# Mutating a minibinder against a Bacteroides DUF3783 protein

The target was a DUF3783 domain-containing protein from unclassified Bacteroides, possibly a single domain of it.

Target sequence: MEEVLLYNLDNEKGNRIKQLCALMKIRFKSVSRVDYLEPIGAIAGIKGVERKNIPFEGQAFTDEMIVFKNFSDKVLEDFLRRYRQSGIEKVALKAGLTPYNIVWNSFQLRDELMREHEEMSKLEK

Starting minibinder: SEERIREVKRRIREVFKEIFGVPPPKDDLAWILIAVYDDENADPELVDEILSLIRELRELEAQ

Backbone model:
Amino acid sequence: MEEVLLYNLDNEKGNRIKQLCALMKIRFKSVSRVDYLEPIGAIAGIKGVERKNIPFEGQAFTDEMIVFKNFSDKVLEDFLRRYRQSGIEKVALKAGLTPYNIVWNSFQLRDELMREHEEMSKLEK
Amino acid sequence: SEERIREVKRRIREVFKEIFGVPPPKDDLAWILIAVYDDENADPELVDEILSLIRELRELEAQ
């Protein structure tokens, strides 16, 4: 049902995130670099989004990223609140799956989230 | 009602602008929630207000 896709979080921070997910009955999946050219909807198992079966070979991004699958706004709010209360360090790149981004590959999503993150940082003044 | 839904959406945009200095670039509630929870320095009264509005919108749209 609810599931998170985890990027570059095979570490202690990621383990704490997985524990939070387990407490909330949220599934999780670590995304392998070899799959970074696949549509994210296919990685997430979204009906109607097919894998292209193009294995990635090369340098990938190392940014931590979380993608939320099948989160209602209520569940997302609860997750973000508990995440903050837990003291787990932030993951800067976070996005929900939408009808628009499920056909993007992981590089395209990461680049868009980096752009959005930088725009928000500029406006803090 | 649709009128109330439009008003709540307008208020969400206004409170977001008060927190961040600009209106949200997307009307996606997930995007807005992520942005609000990522800002550790936001005025807690404004955060409470925008979260309350989001909850109200959720209830209105569930009808």

All structures, and the effect of every mutation, were inferred from a model's predictions rather than measured.

## Step 1: Y37E

Y37E, in the binder's second helix, had a strongly negative predicted effect. The tyrosine had rested against E77, L80 and R81 on a target helix. Glutamate still touched L80 and formed a salt bridge with the target's R84, but it let go of E77 and R81. One ion pair apparently could not replace a broad ring lying across several side chains. The starting design remained the incumbent.

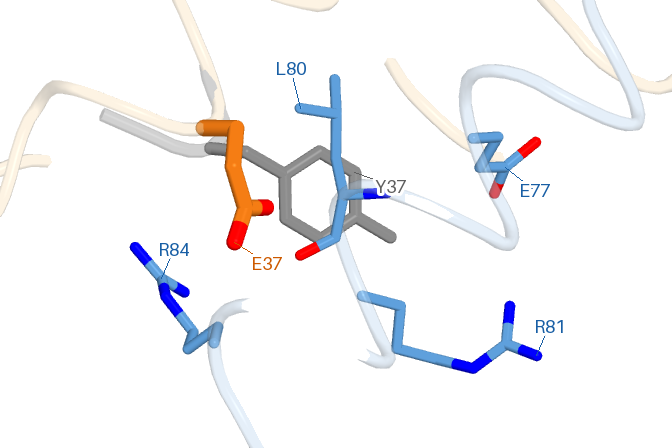
Y37E beside target residues E77, L80, R81 and R84, with the old side chain in gray, the new one in orange and the target's residues in blue. Each close-up shows one of several predicted models, with close polar atoms joined by dashes; the discussion ignores those that don't recur across predictions.

## Step 2: P25K

With P25K, in the loop before the binder's second helix, predicted binding was improved. Proline had made no lasting contact with the target, whereas lysine reached the target's E119 and formed a salt bridge. The binder's neighbouring K26 already paired with the target's E116, so the loop now offered two positive charges to an acidic stretch of helix. That match probably explained the gain, and the P25K design became the incumbent.

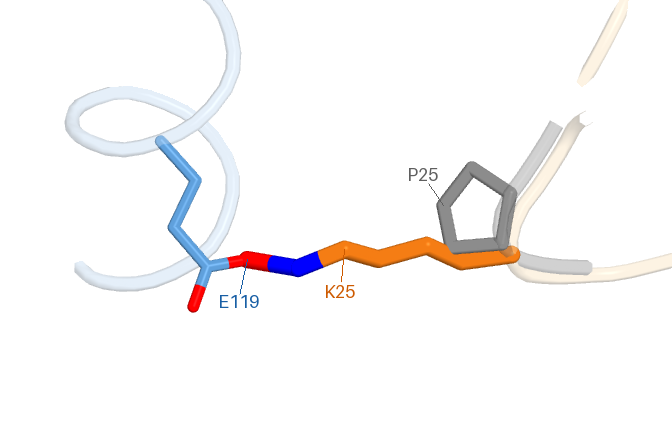
P25K and the target's E119.

## Step 3: I54E

I54E, in the binder's third helix, was predicted to impair binding. Isoleucine had only grazed the target's D73, and glutamate put a negative charge near both D73 and E77. The binder's Y37 gained contact with the target's R84, but the binder's L33 lost its hold on the target's D73 and L76. Charge repulsion and the disturbance of L33 could both have contributed. The mutation was dropped.

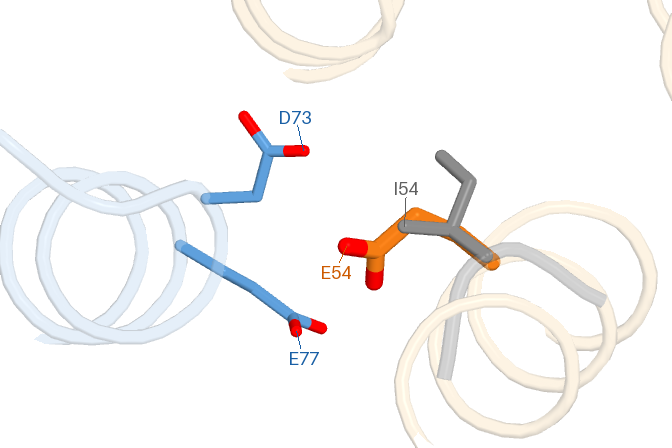
I54E with target residues D73 and E77.

## Step 4: L33Y

L33Y, in the second helix, made the binder much less likely to bind, by the model. Leucine had nestled against the target's D73, L76 and E77. Tyrosine kept the two acidic neighbours and added a hydrogen bond to E77, but no longer met L76, the only hydrophobic residue of the three. The long, flat ring seemed a poor fit for a space that suited a branched aliphatic chain. L33 was retained.

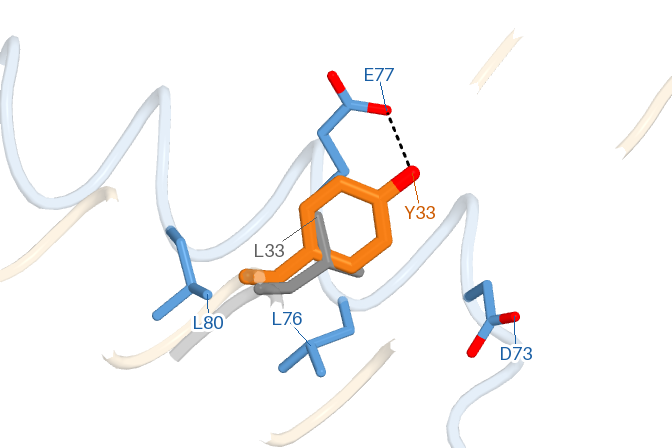
L33Y among target residues D73, L76, E77 and L80.

## Step 5: A30Y, W31R and I34Y

Three mutations in the binder's second helix, A30Y, W31R and I34Y, were together expected to hurt. Y30 leaned on the target's D73 and L76 and hydrogen-bonded to D73, where alanine had only brushed L76. R31 replaced tryptophan's hydrogen bond to the target's E116 with a salt bridge and also bonded to the backbone of K94. Y34 kept isoleucine's contacts with the target's F68 and K94, lost A95, and added L76 and L80.

Despite these additions and a few elsewhere, the binder's L29 came away from the target's D73, and L33 from both D73 and E77. The bulkier residues may have displaced their neighbours, although no single mutation could be blamed. None was carried forward.

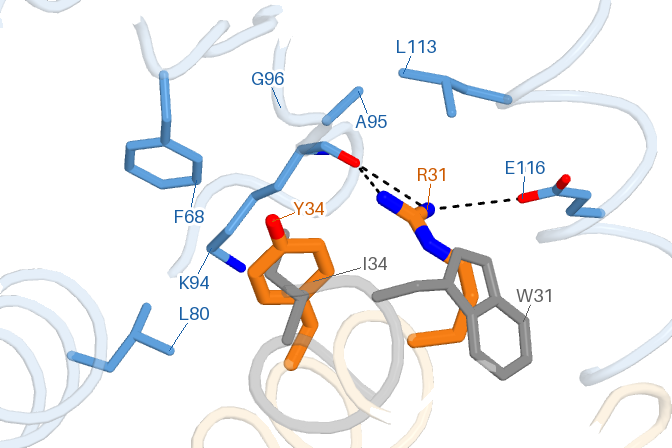
I34Y and W31R with target residues including F68, L80, K94, A95 and E116.

## Step 6: Y37K

Predicted binding was sharply reduced by Y37K. In the incumbent, this second-helix tyrosine covered the target's E77, L80 and R81 and made a hydrogen bond involving the backbone with R84. The lysine variant could not be placed on the target with confidence, so its contacts could not be interpreted. Since both a negative and a positive replacement had fared badly, loss of the ring was a likelier common cause than the sign of the charge. Y37 stayed.

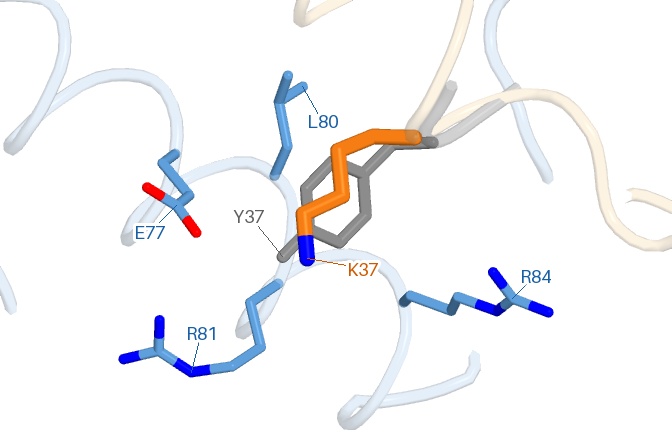
Y37K with target residues E77, L80, R81 and R84.

## Step 7: I54Y

The predicted effect of I54Y, in the third helix, was strongly negative. Unlike the isoleucine, which had scarcely reached the target, tyrosine pressed against the target's D73 and E77 and hydrogen-bonded to the D73 backbone. The binder's Y37 also gained a hydrogen bond to E77. However, the binder's L29 lost the target's D73, and L33 lost D73 and L76.

Those same L33 contacts had disappeared with I54E. This suggested that I54 mattered indirectly, by leaving the second helix able to sit properly on the target. The incumbent was unchanged.

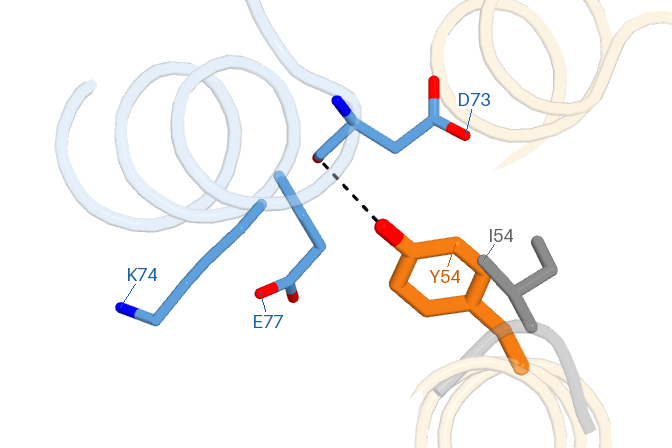
I54Y next to target residues D73, K74 and E77.

## Step 8: L33F

L33F was predicted to impair binding severely. Leucine had fitted against the target's D73, L76 and E77, but with phenylalanine the model found no reliable arrangement of the complex. Phenylalanine lacks the hydroxyl of tyrosine, so that polar group was unlikely to be the whole problem in step 4. The size and shape of the ring offered a better explanation for both results. The mutation was discarded.

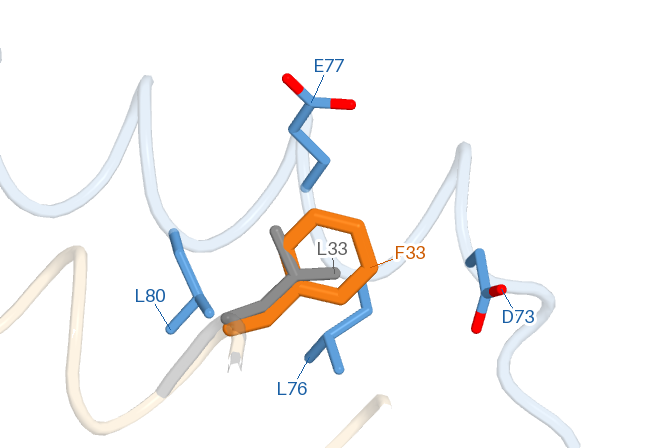
L33F with target residues D73, L76, E77 and L80.

## Step 9: I34V

Shortening a second-helix side chain with I34V reduced predicted binding. Isoleucine had reached F68, K94 and A95 on the target's strands, while valine touched only K94. The two residues are both hydrophobic and branched at the beta carbon, and differ by just one methylene. That extra length appeared necessary to reach the nonpolar surface of F68 and A95, and I34 was kept.

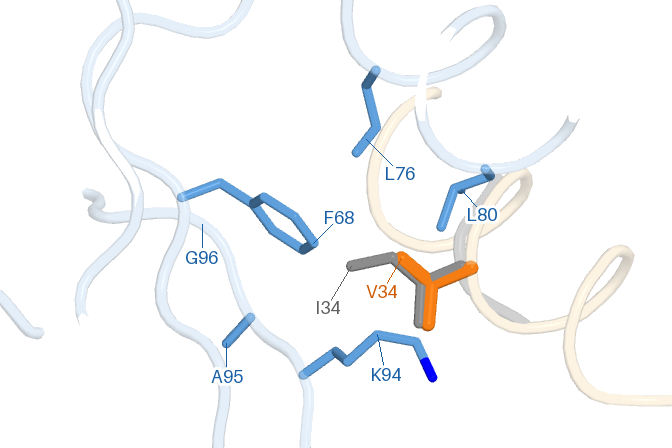
I34V facing target residues including F68, K94 and A95.

## Step 10: D39N

D39N, in the loop after the binder's second helix, was expected to help. Aspartate had lain against the target's E124, bringing two negative charges together. Asparagine, similar in size but neutral, preserved the contact without that repulsion. No new bond appeared, so the benefit probably came from removing an unfavourable interaction. This design, carrying P25K and D39N, became the incumbent.

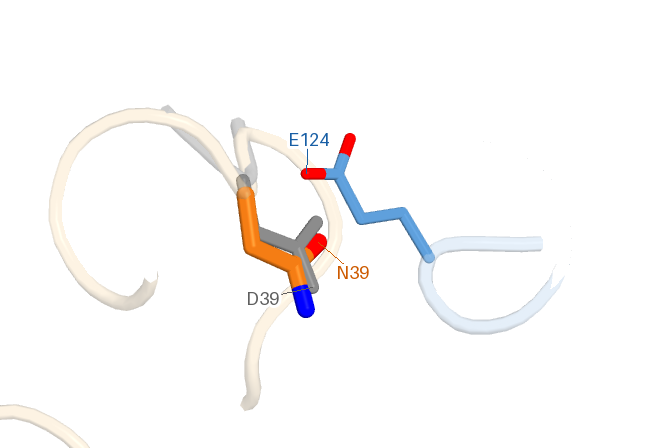
D39N alongside the target's E124.

## Step 11: F20L

F20L, in the first helix, left the binder less likely to bind, by the model. Phenylalanine had spanned M120 and L123 on the target's last helix, and leucine reached only M120. The binder's W31 also lost its contact with M120. The two aromatic residues seemed to cover this hydrophobic patch together, so shrinking one affected the other. F20 was retained.

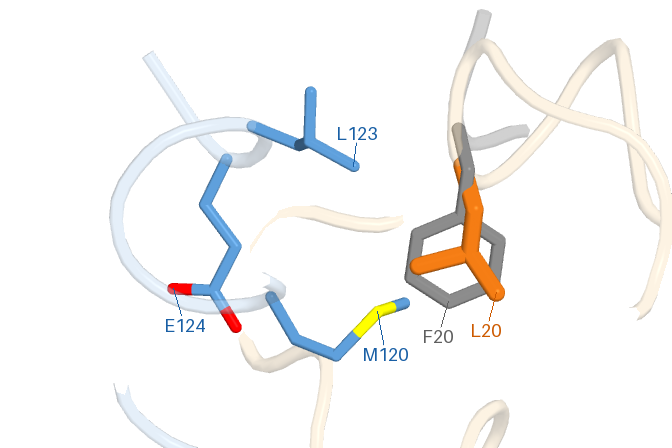
F20L with target residues M120, L123 and E124.

## Step 12: E40M

The loop mutation E40M had a negative predicted effect. Glutamate had sat just within reach of the target's R84 and K90, and methionine settled against R84. Meanwhile, the binder's Y37 lost its backbone hydrogen bond with R84, and the binder's W31 parted from the target's M120. Those losses, perhaps along with the removal of a negative charge near two basic residues, may have outweighed the new contact. The incumbent stood.

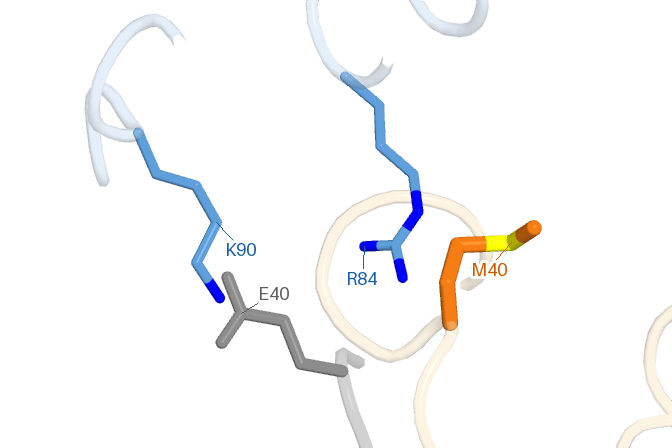
E40M near target residues R84 and K90.

## Step 13: L29K, A30G and D38N

Predicted binding was improved when L29K, A30G and D38N were made together in the second helix. K29 lay against the target's D73 as leucine had, now with a complementary charge, though it formed no salt bridge. G30 only skimmed the target's L76, whereas alanine had skimmed D73 as well. N38 kept aspartate's backbone hydrogen bond with the target's K90, exchanged the K94 salt bridge for a hydrogen bond, and added another to the backbone of A92. An amide can donate hydrogen bonds, which a charged carboxylate cannot.

The binder's I34 also gained the target's L76, and the binder's E40 closed on the target's K90. The helix may have seated more snugly, but the gain could not be assigned to any one mutation. All three entered the incumbent.

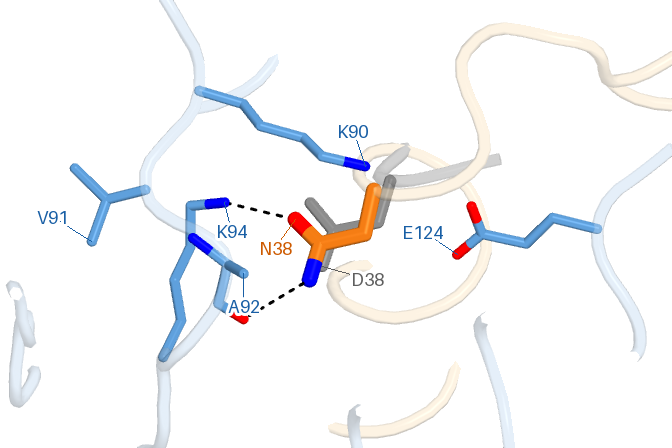
D38N with target residues K90, V91, A92, K94 and E124.

## Step 14: I19L, K25H and L33V

The combination of I19L, K25H and L33V was expected to hurt considerably. In the binder's first helix, L19 was as marginal to the target's L123 as isoleucine had been. In the loop, H25 gave up the salt bridge with the target's E119 and made only glancing contact with E116. V33 held the target's E77 but lost D73 and L76.

New contacts from the binder's F16 and L51, to the target's M120 and E77 respectively, did not compensate. Either the lost ion pair or the poorer packing could have contributed, and this step could not separate them. The set was dropped.

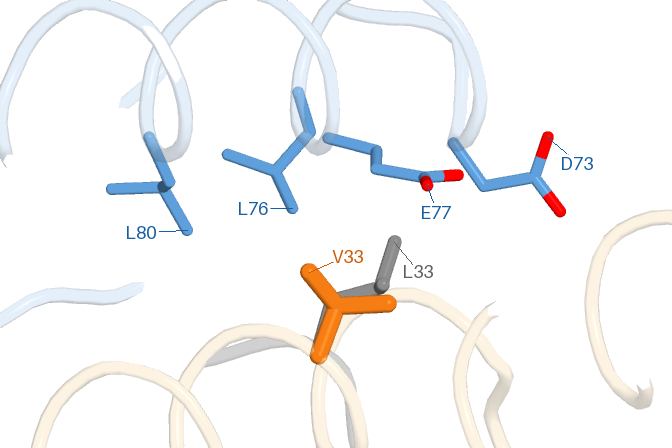
L33V, one of this step's three mutations, with target residues D73, L76, E77 and L80.

## Step 15: L33A

L33A caused a large reduction in predicted binding. Alanine lost all of leucine's contacts with the target's D73, L76 and E77, and only just reached L80. The surroundings of D73 also changed: the binder's K29 formed a salt bridge with it, the binder's R58 lost one, and the binder's D28 came close with a like charge. A methyl group seemed too small to fill the site or hold the neighbouring residues in position. L33 stayed.

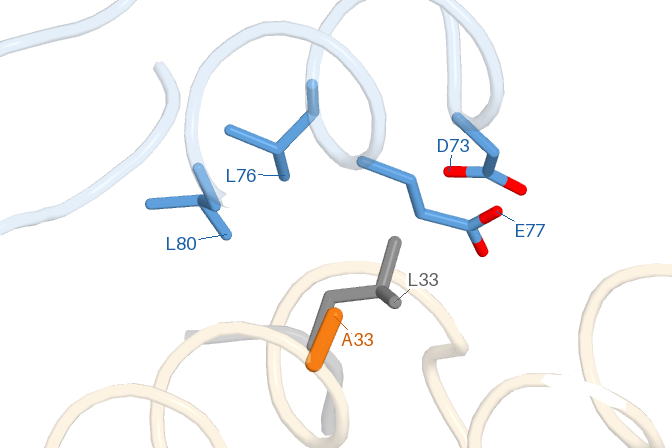
L33A with target residues D73, L76, E77 and L80.

## Step 16: L33V

On its own, L33V was predicted to impair binding. Valine again kept the target's E77 while falling short of D73 and L76, although the binder's Y37 and L51 picked up the target's R84 and E77, respectively. The penalty was smaller than with alanine, consistent with a partly filled site. It was also smaller than in step 14, suggesting that I19L, K25H or both had added to that loss. The incumbent kept its leucine.

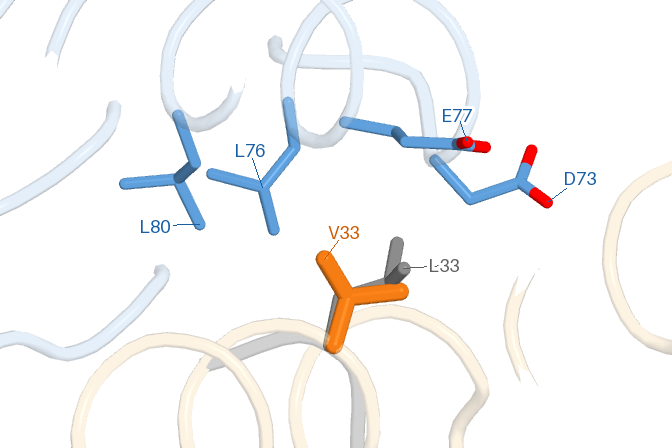
L33V as a single mutation, with target residues D73, L76, E77 and L80.

## Step 17: V36I

Predicted binding was essentially unchanged by V36I, in the second helix. Both valine and isoleucine sat at the fringe of the interface, hardly meeting the target's R84. One methylene had mattered at binder position 34, but here it apparently had little to pack against. The mutation was not adopted.

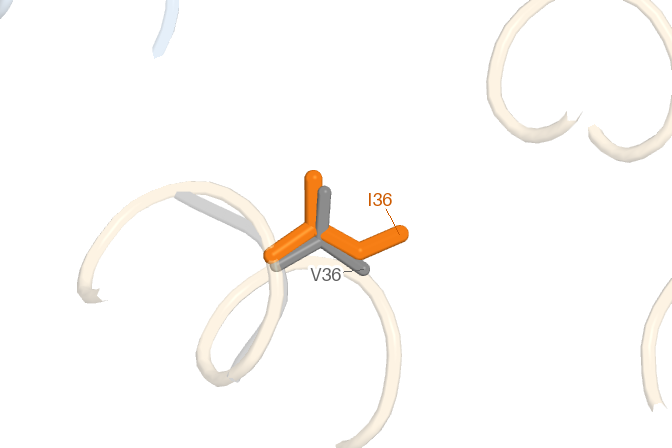
V36I, with no target residue close enough to be drawn.

## Step 18: G30D, Y37F and N39V

Together, G30D, Y37F and N39V had a strongly negative predicted effect. D30 pushed a carboxylate against the target's hydrophobic L76, which glycine had only skimmed. F37 preserved tyrosine's contacts with the target's L80, R81 and R84 and added E77. V39 touched the target's E124, as asparagine had.

Elsewhere, the binder's F20 lost the target's L123, and the binder's R55 approached the like-charged target residue R81, while the binder's E40 traded packing on the target's K90 for a salt bridge. Placing a charge against L76 was a plausible cost, but none of the three mutations was tested alone. They were all discarded.

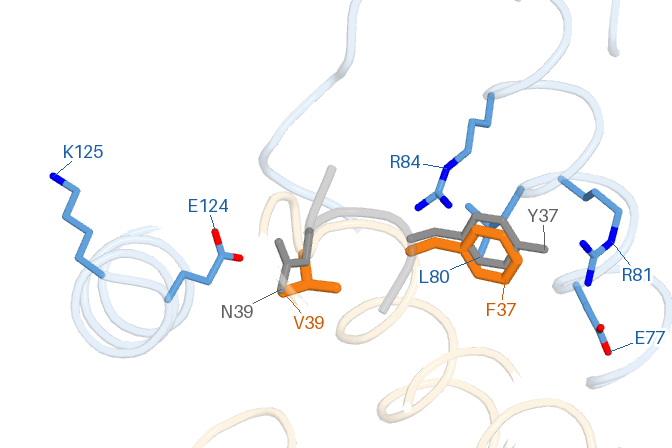
Y37F and N39V with target residues including E77, L80, R81, R84 and E124.

## The final design and what the target favors

The best design was the incumbent from step 13, carrying P25K, L29K, A30G, D38N and D39N. It was far more likely to bind than the starting design, by the model, and its interface was predicted with confidence.

Final minibinder: SEERIREVKRRIREVFKEIFGVPPKKDDKGWILIAVYNNENADPELVDEILSLIRELRELEAQ

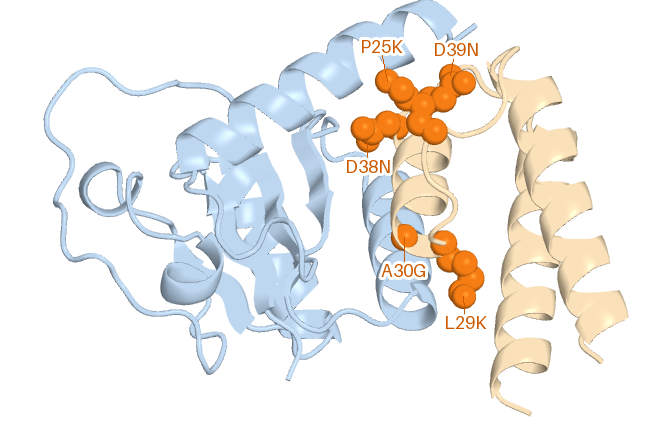
The whole final complex, with the target in pale blue, the binder in pale orange and the side chains that differ from the start as orange spheres.

The predictions favored closely fitted side chains along the binder's second helix. Position 33 preferred leucine, against the target's D73, L76 and E77, over both smaller and aromatic residues. Position 34 needed the reach of isoleucine toward the target's F68 and A95, and position 37 favored tyrosine over either charge on the target's L80 and R81. A second patch, the target's M120 and L123, suited the binder's F20, with W31 beside it touching M120 and hydrogen-bonding to the target's E116.

Around this core, the favored design met the target's acids with positive charges: binder K25 and K26 faced E119 and E116, while binder K29, R55 and R58 surrounded D73 and E77. Neutral asparagine was preferred to aspartate at binder position 39, beside the target's E124. Binder N38, bonded to the target's K90, A92 and K94, was supported only as part of a set with K29 and G30.

The predictions argued against placing acids near the target's acids, trimming the binder's F20, L33 or I34, and putting glutamate or tyrosine at binder position 54. Bulky or charged residues at binder position 30 also warranted caution, though they were tried only in combinations. New contacts did not improve predicted binding when they came at the expense of the packing around the binder's L33 and Y37.